Researcher: The target is arsenate reductase (glutaredoxin) from Bacteriovoracales, with this sequence: MKKAILIHNPRCSKSRGAKEILEEQGIEFDTIDYLKDGLKEKLLSHLPSLLGLTYKEMVREKEDVYKELGLSNKNPSDKEWIQILMKHPILIERPIFIYGERAVVARPSELVTSIL

The starting antibody Fv, numbered sequentially along each chain, is: VH: EVQLQESGPSLVKPSQTLSLTCSVTGDSMRGNILSWIRKFPGNKLEYMGYIAMDGYTYYHPSLKSRISITRDTSKNQYYLQLNSVTTEDTATYYCARGQIRYWGQGTSVTVSS VL: DIVLTQSPATLSVTPGDSVSLSCRASQSIDDDIHWYQQKSHESPRLLIKYADTLESGIPSRFSGSGSGTDFTLSINSVETEDFGMYFCQQGERMPLTFGGGTKLEIK

The predicted pose of the binder on its target:
């Protein structure tokens, strides 16, 4: 069986839309409320390869903490990025849908179907 | 460095099939989709659709009966076919990646008798 | 489809003027609006992402604002290289859609 996880923010319309599409498609998936529960180090270490993105490409530049940490002018290592994102999960772009060995940032929400 | 380059005929007759190629160099696919967009005379832009890494396609509903987006993974090339063209299909055609952050140079197509 | 209405269609200005370009969405798109510049004979260039975030390498005289349905691109002290077409684009829902454009031209 393929692993299916939605990294979810219930206050985000794109995230709610992604959840609705997956439910309508009959996909069974686990939901992580990442702002409440955080993301585990192991999952964060795999996300860039699953997404085909760098850590910098999967984060929200408009967040105050992005600016406070001066991230636009830095090149954190992968280990440093994992620590930053564990401490500041608000930085993570959402929603993220993981299906087997692939993932997508579902913006727009319909992109969850591109990896099914 | 990643580059996208469109190619194909600059003139197509009405009722024929328009066929265009997007050649990608340096990077196979970032963000998992490759999109096609066109710009009409008068500067109206239209999102035409995309192809994903696994071959899944999305097409604009107004084009769905006439459009095909395909790829050749061995050549890192992507193809647009638009069937049964009319003069209304005269436009500059672009391929784009990064959910349309990065655009090719565009190729101008005129549909005329 | 989400319709984006840009106004004005044309702005005629003198270099050094400051201008604002409007984009209005037919339904709420939160902050999922992006601004592109297209000069003659060039492909579109991303200026602003997610309503207010300046793309790397874009001059600070460009800024964006708005949320929901009403969005603005501002250019502080227009320079001669800024003349051309400006498009807004929504990323909220497929199909992605564009505004009709604003032409910025020399007076």
């Amino acid at each position: 069986m393929k692993k299916a996880i939605l990294i979810h923010n219930p206050r985000c319309s794109k995230s709610r839309g992604a959840k609705e599409i997956l439910e309508e498609q009959g996909i069974e998936f686990d939901t992580i409320d990442y702002l409440k529960d955080g993301l585990k180090e192991k999952l964060l270490s795999h996300l860039p390869s699953l997404l085909g993105l760098t850590y910098k490409e999967m984060v929200r530049e408009k967040e105050d903490v992005y600016k406070e940490l001066g991230l636009s002018n830095k090149n954190p290592s992968d280990k440093e990025w994992i620590q930053i994102l564990m401490k500041h999960p608000i930085l993570i772009e959402r929603p993220i849908f993981i299906y087997g060995e692939r993932a997508v940032v579902a913006r727009p929400s319909e992109l969850v179907t591109s990896i099914l | 460095e990643v580059q996208l380059q469109e190619s194909g005929p600059s003139l197509v007759k009405p009722s024929q099939t328009l066929s265009l190629t997007c050649s990608v160099t340096g990077d196979s696919m970032r963000g998992n989709i490759l999109s096609w967009i066109r710009k009409f005379p008068g500067n109206k832009l239209e999102y035409m659709g995309y192809i994903a890494m696994d071959g899944y396609t999305y097409y604009h509903p107004s084009l769905k009966s006439r459009i095909s987006i395909t790829r050749d993974t061995s050549k890192n090339q992507y193809y647009l076919q638009l069937n049964s063209v009319t003069t209304e299909d005269t436009a500059t055609y672009y391929c784009a990646r990064g959910q349309i952050r990065y655009w090719g140079q565009g190729t101008s197509v005129t549909v005329s008798s | 489809d989400i319709v984006l209405t840009q106004s004005p269609a044309t702005l005629s200005v003198t270099p050094g003027d400051s201008v604002s370009l409007s984009c209005r969405a037919s339904q709420s798109i939160d902050d999922d609006i992006h601004w592109y510049q297209q000069k003659s004979h060039e492909s579109p260039r991303l200026l602003i992402k997610y309503a207010d975030t300046l793309e790397s390498g874009i001059p600070s005289r460009f800024s964006g604002s708005g949320s929901g349905t009403d969005f603005t691109l501002s250019i502080n002290s227009v320079e001669t290289e800024d003349f051309g077409m400006y498009f807004c684009q929504q990323g909220e829902r497929m199909p992605l859609t564009f505004g009709g454009g604003t032409k910025l031209e020399i007076k």

Modeller: All structures and binding effects here are computed predictions, so experiments might show something different.

Researcher: What does VL Y50I do in the first trial?

Modeller: It scores far below the starting design. VL Tyr50, in CDR-L2, makes a backbone hydrogen bond to target Lys62 and also hydrogen bonds to target Arg107. Isoleucine has no polar side-chain group and branches close to the backbone, which may suit this charged patch poorly. The variant has no reliable pose, so that is only an inference. The start remains the working design.

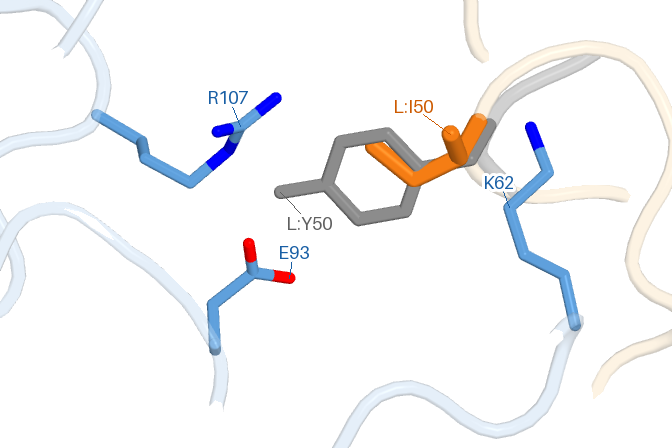
VL Y50I is shown with the old side chain in gray, the new one in orange, and target Lys62, Glu93 and Arg107 in blue. Dashes in these pictures mark polar contacts in a single prediction; the text follows the consensus of the predictions, so the two can differ.

Researcher: And VH Y50D + VL E92R?

Modeller: The pair is predicted to weaken binding greatly and is dropped. VH Tyr50, in CDR-H2, rests against target Leu111 and Ser114, while VL Glu92, in CDR-L3, forms a salt bridge with target Lys14. The variant cannot be placed with confidence. Aspartate could put a charge against the leucine, and arginine could repel the lysine, but the trial does not separate these effects.

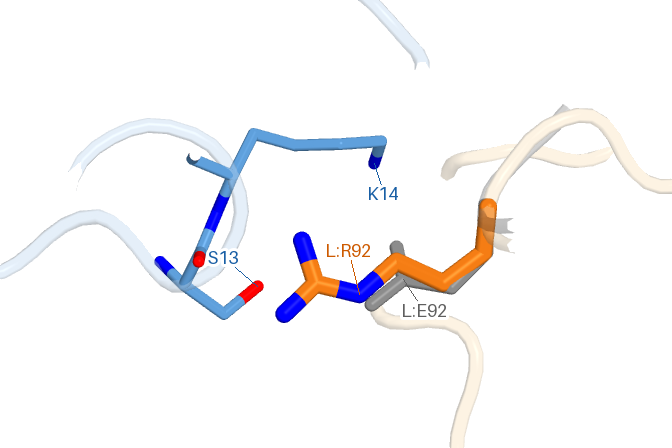
VL E92R is shown near target Ser13 and Lys14, with the variant overlaid on the earlier design's pose.

Researcher: How does VL D31G fare?

Modeller: Its predicted effect is strongly negative, so the aspartate stays. VL Asp31, in CDR-L1, makes a salt bridge to target Lys62. Glycine removes the charge and may loosen the loop. Either could matter, though no dependable pose emerges to show which.

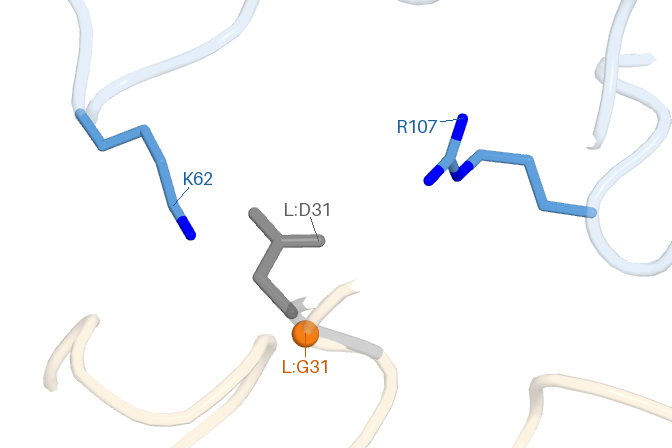
VL D31G is shown with target Lys62 and Arg107.

Researcher: What about VH A52H?

Modeller: It is predicted to be very damaging and is not kept. VH Ala52, in CDR-H2, sits against Ser114 in a target helix. An imidazole ring may simply not fit where a methyl group does, although the variant's binding geometry is uncertain.

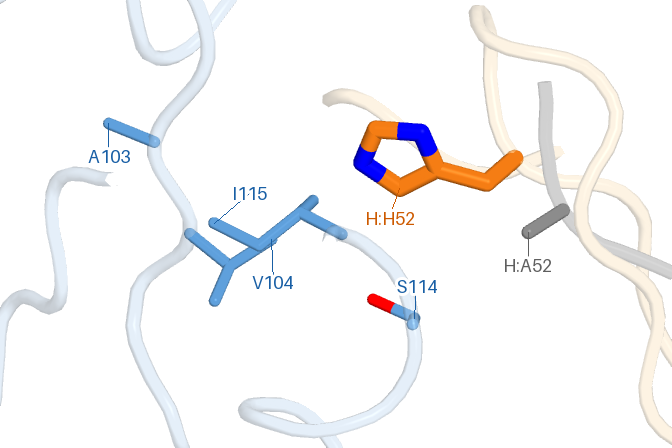
VH A52H is shown with target Ala103, Val104, Ser114 and Ile115.

Researcher: What happens with VH M53R?

Modeller: It scores above the start and becomes the working design. VH Met53, in CDR-H2, lies against target Arg102. The new arginine puts a like charge close to that residue, and neighbouring VH Asp54 loses its packing there. Both changes look unfavorable, so the contacts do not explain the gain.

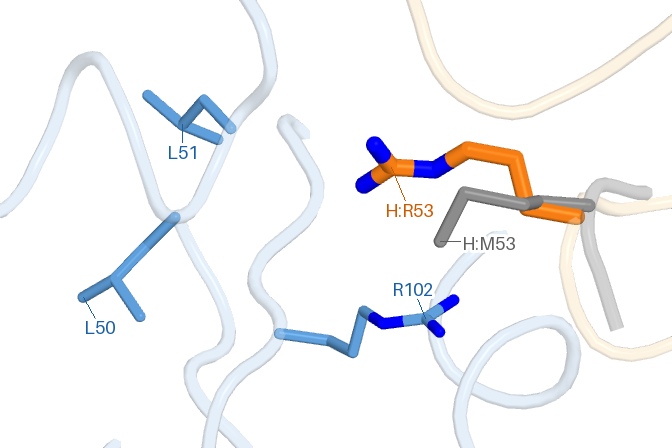
VH M53R is shown with target Leu50, Leu51 and Arg102.

Researcher: What does VL D32W do on that background?

Modeller: It is predicted to weaken binding sharply, and the working design stands. VL Asp32, in CDR-L1, both touches target Lys14 and pairs with its charge. Tryptophan is neutral and much larger, so lost attraction and crowding are both plausible causes. There is no trustworthy pose to check them against.

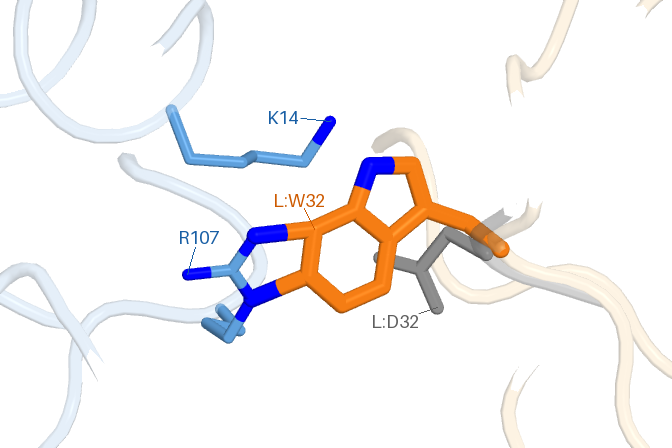
VL D32W is shown with target Lys14 and Arg107.

Researcher: And VH G98F?

Modeller: The predicted effect is positive, and the substitution is carried forward. VH Gly98, in CDR-H3, has no steady contact with the target, whereas phenylalanine reaches target Leu53 and Glu57. The ring probably fills unused space at the interface. Hydrogen bonds shift too: VH Gln99 gains one to the backbone of target Arg107, and VH Asn32 trades target Ser114 for the backbone of target Ala103.

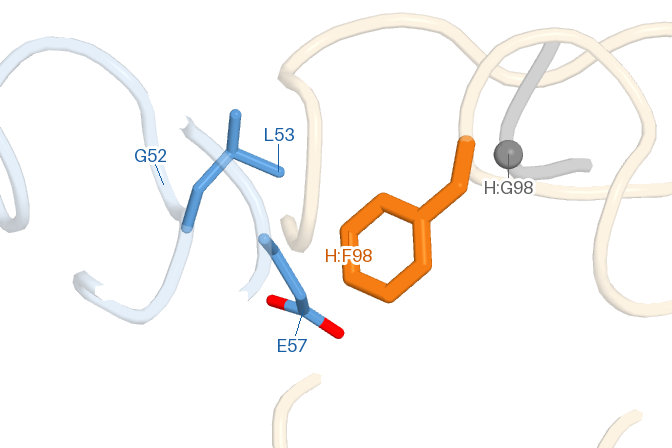
VH G98F is shown with target Gly52, Leu53 and Glu57.

Researcher: How does VH D54W + VL G91V compare?

Modeller: Together they are predicted to strengthen binding, and both join the working design. Going into this trial, VH Asp54 in CDR-H2 again lies against target Arg102 and forms a salt bridge with it. Tryptophan gives up the charge pairing but spans target Arg102 and Ile115, a reasonable setting for a broad ring. VL Val91, in CDR-L3, only grazes target Arg107 and Pro108, much as glycine does.

Elsewhere, VH Phe98 gains contact with target Leu111, and VL Asp30 gains a hydrogen bond to target Ser13 and a salt bridge to target Lys14. VH Arg53 no longer sits against target Arg102, and VH Asn32 loses its bond to target Ala103. Neither substitution can be credited alone.

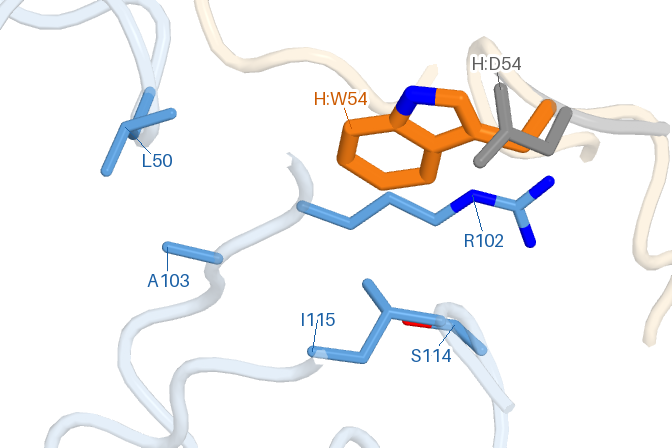
VH D54W is shown with target Leu50, Arg102, Ala103, Ser114 and Ile115.

Researcher: What is the outcome for VL R93W?

Modeller: It scores below the working design and is set aside. VL Arg93, in CDR-L3, brushes target Pro108 and Glu110, while tryptophan brushes only Glu110. VL Leu96 also loses its packing against target Pro108. The ring may disturb the loop while giving up a loose attraction to the glutamate.

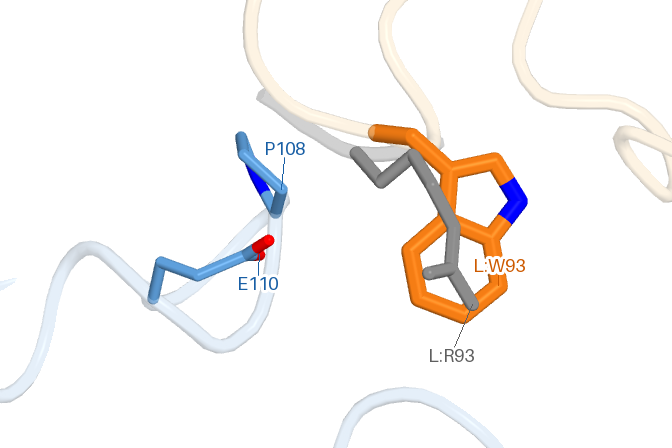
VL R93W is shown with target Pro108 and Glu110.

Researcher: And VL D52G?

Modeller: It is predicted to be tolerated, scoring about level with the working design, but is not adopted. VL Asp52, in CDR-L2, has a salt bridge to target Lys62, and glycine makes no lasting contact. That bridge appears dispensable, perhaps because VL Asp31 pairs with the same lysine.

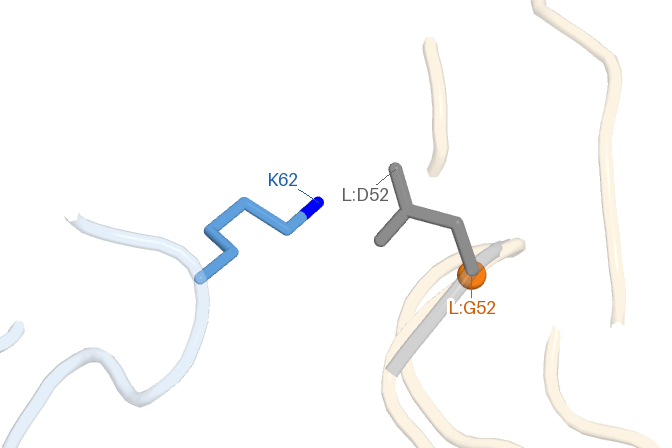
VL D52G is shown with target Lys62.

Researcher: What does VL V91W do?

Modeller: The predicted effect is negative, so valine stays. Where valine only skims the target, tryptophan hydrogen bonds to the backbone of target Arg107 and presses on target Pro108. VH Phe98 also gains contact with target Leu53. However, VH Asn32 loses its hydrogen bonds to the backbone of target Leu50 and Leu51, and VH Ile33 comes off target Leu111. The bulky ring may shift the whole Fv, making local contacts at the expense of those on VH.

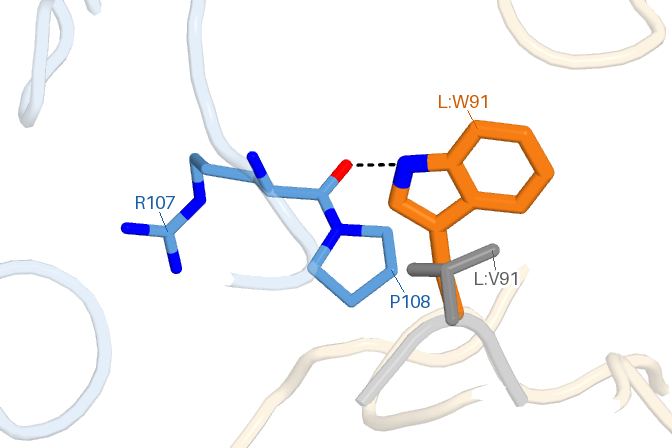
VL V91W is shown with target Arg107 and Pro108.

Researcher: How about VH N32Y?

Modeller: This substitution is predicted to weaken binding and is not kept. The amide of VH Asn32, in CDR-H1, suits the backbone of target Leu50 and Leu51, while tyrosine finds no stable partner. VH Arg53 picks up a hydrogen bond to the Leu50 backbone, but packing is lost between VH Tyr50 and target Ser114, VH Trp54 and target Ile115, and VL Leu96 and target Pro108. The short polar side chain seems to help seat the wider interface.

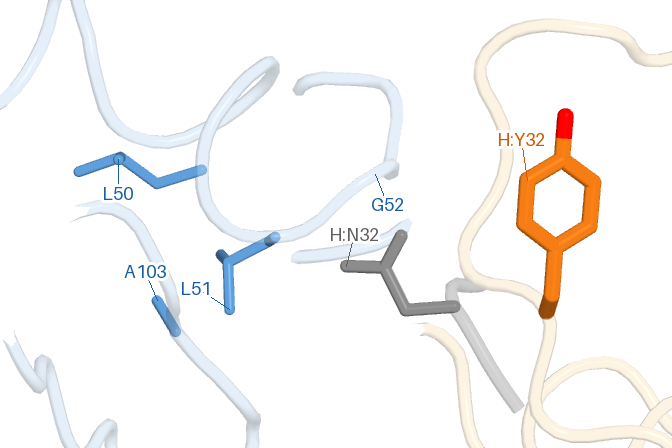
VH N32Y is shown with target Leu50, Leu51, Gly52 and Ala103.

Researcher: What comes of VH W54S + VL V91S?

Modeller: The pair scores below the working design, which is unchanged. VH Ser54 still touches target Arg102 and hydrogen bonds to the backbone of target Ser114, but lacks tryptophan's contact with target Ile115. VL Ser91 remains as marginal as valine. VH Asn32 moves from target Leu50 and Leu51 to target Val104 and Ser114, VH Ile33 leaves target Leu111, and VH Phe98 gains target Leu53. The new contacts apparently fail to replace the old, though either serine could be responsible.

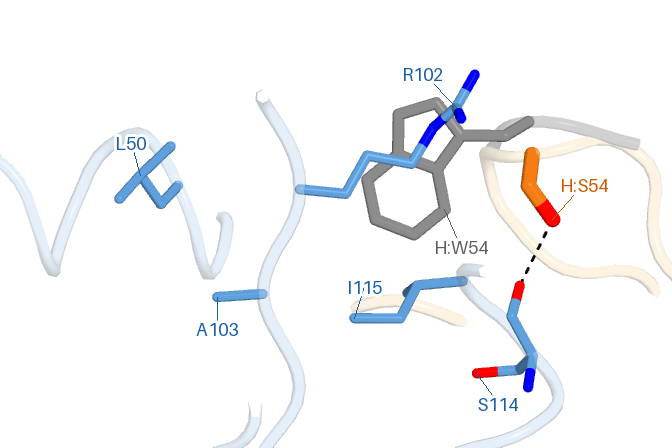
VH W54S is shown with target Leu50, Arg102, Ala103, Ser114 and Ile115.

Researcher: And VH Y50P + VL T53E?

Modeller: That combination is predicted to be highly damaging, and neither is retained. Proline loses the packing of VH Tyr50 against target Leu111 and Ser114. In CDR-L2, VL Thr53 touches target Glu61, whereas glutamate lies against target Lys62 and forms a salt bridge. VL Asp31 gains a bridge to target Lys14 as well.

Meanwhile, hydrogen bonds from VH Asn32 to target Leu50 and from VH Tyr56 to target Thr113 disappear, and VH Trp54 leaves target Ile115. Both trials that replace VH Tyr50 fare very poorly, which suggests it matters, but neither isolates it.

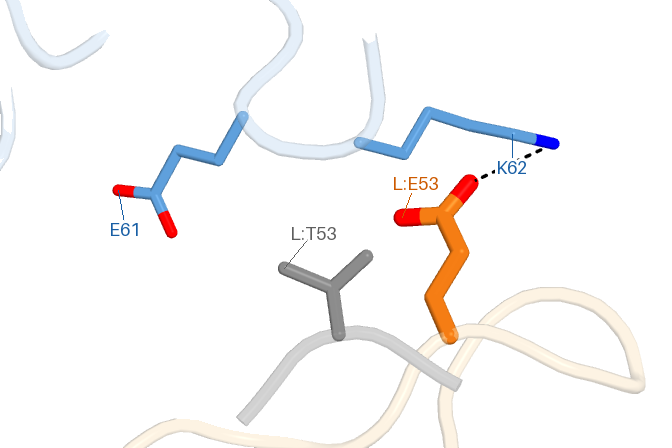
VL T53E is shown with target Glu61 and Lys62.

Researcher: What does VH Y56T do?

Modeller: The predicted effect is roughly neutral, and tyrosine stays. VH Tyr56, in CDR-H2, hydrogen bonds to target Thr113 and covers both it and target Ser114. Threonine keeps the Ser114 contact and bonds to that residue's backbone, which may make up for losing Thr113.

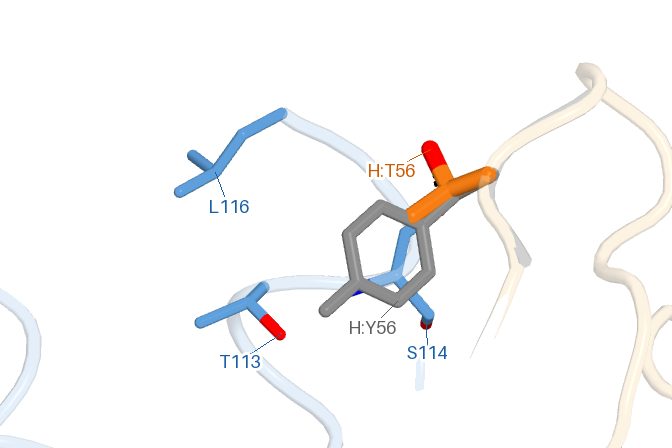
VH Y56T is shown with target Thr113, Ser114 and Leu116.

Researcher: How does VL Y50K fare?

Modeller: It scores about the same as the working design and is not adopted. Lysine preserves the backbone hydrogen bond to target Lys62 and adds a salt bridge to target Glu93. It also approaches the like charges of target Arg60 and Arg107, and VL Leu96 loses contact with target Pro108, so gains and costs may cancel. An aromatic ring seems unnecessary here. The contrast with isoleucine could reflect shape or polarity, although that trial has a different background.

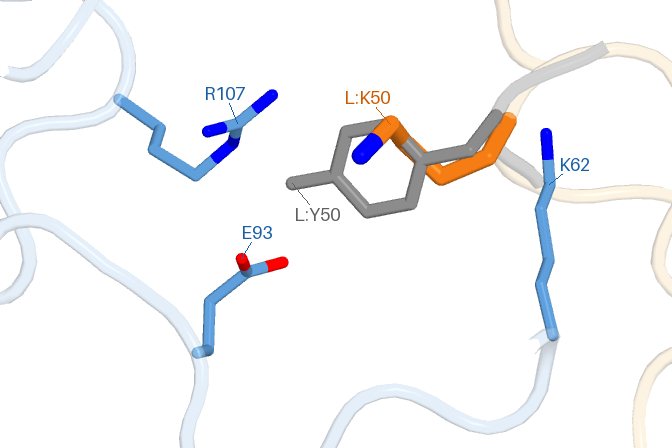
VL Y50K is shown with target Lys62, Glu93 and Arg107.

Researcher: Which design is best overall?

Modeller: The one carrying VH M53R + VH D54W + VH G98F + VL G91V. It scores far above the start, and its interface is predicted with confidence. Its sequence is: VH: EVQLQESGPSLVKPSQTLSLTCSVTGDSMRGNILSWIRKFPGNKLEYMGYIARWGYTYYHPSLKSRISITRDTSKNQYYLQLNSVTTEDTATYYCARFQIRYWGQGTSVTVSS VL: DIVLTQSPATLSVTPGDSVSLSCRASQSIDDDIHWYQQKSHESPRLLIKYADTLESGIPSRFSGSGSGTDFTLSINSVETEDFGMYFCQQVERMPLTFGGGTKLEIK

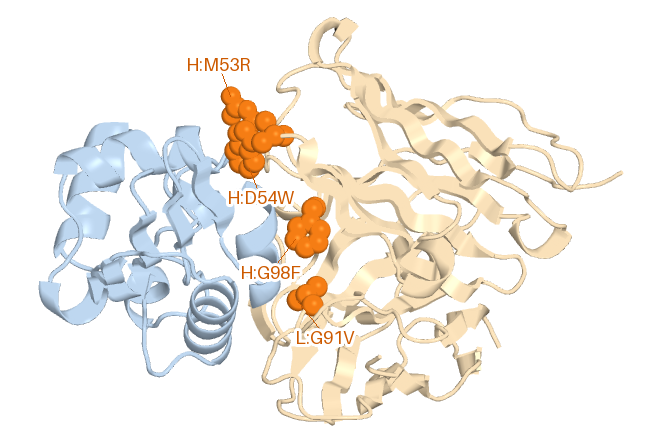
The final complex is shown with the target in pale blue, the binder in pale orange, and side chains that differ from the start as orange spheres.

Researcher: What does this target want from a binder?

Modeller: On VL, the predictions favor acidic side chains facing target Lys14, Lys62 and Arg107. VL Asp31 and Asp32 have the clearest support, with VL Asp30 and Glu92 also forming salt bridges.

Around target Pro108, Leu111, Ser114 and Ile115, they favor aromatic and nonpolar packing. VH Phe98, which ends up against target Pro108 and Leu111, is supported by a single substitution, while the evidence for VH Tyr50 and Trp54 comes from paired ones. VH Ile33, VL Met94 and VL Leu96 complete that surface. A short amide, VH Asn32, suits the backbone of target Leu50 and Leu51, and VH Arg53 is favored for unclear reasons.

There is some freedom at VL 52 and VH 56, and VL 50 accepts lysine. The predictions argue against isoleucine at VL 50, against removing the acids at VL 31 and 32, and against large rings at VH 32, VH 52, VL 91 and VL 93, even where a ring adds contacts of its own.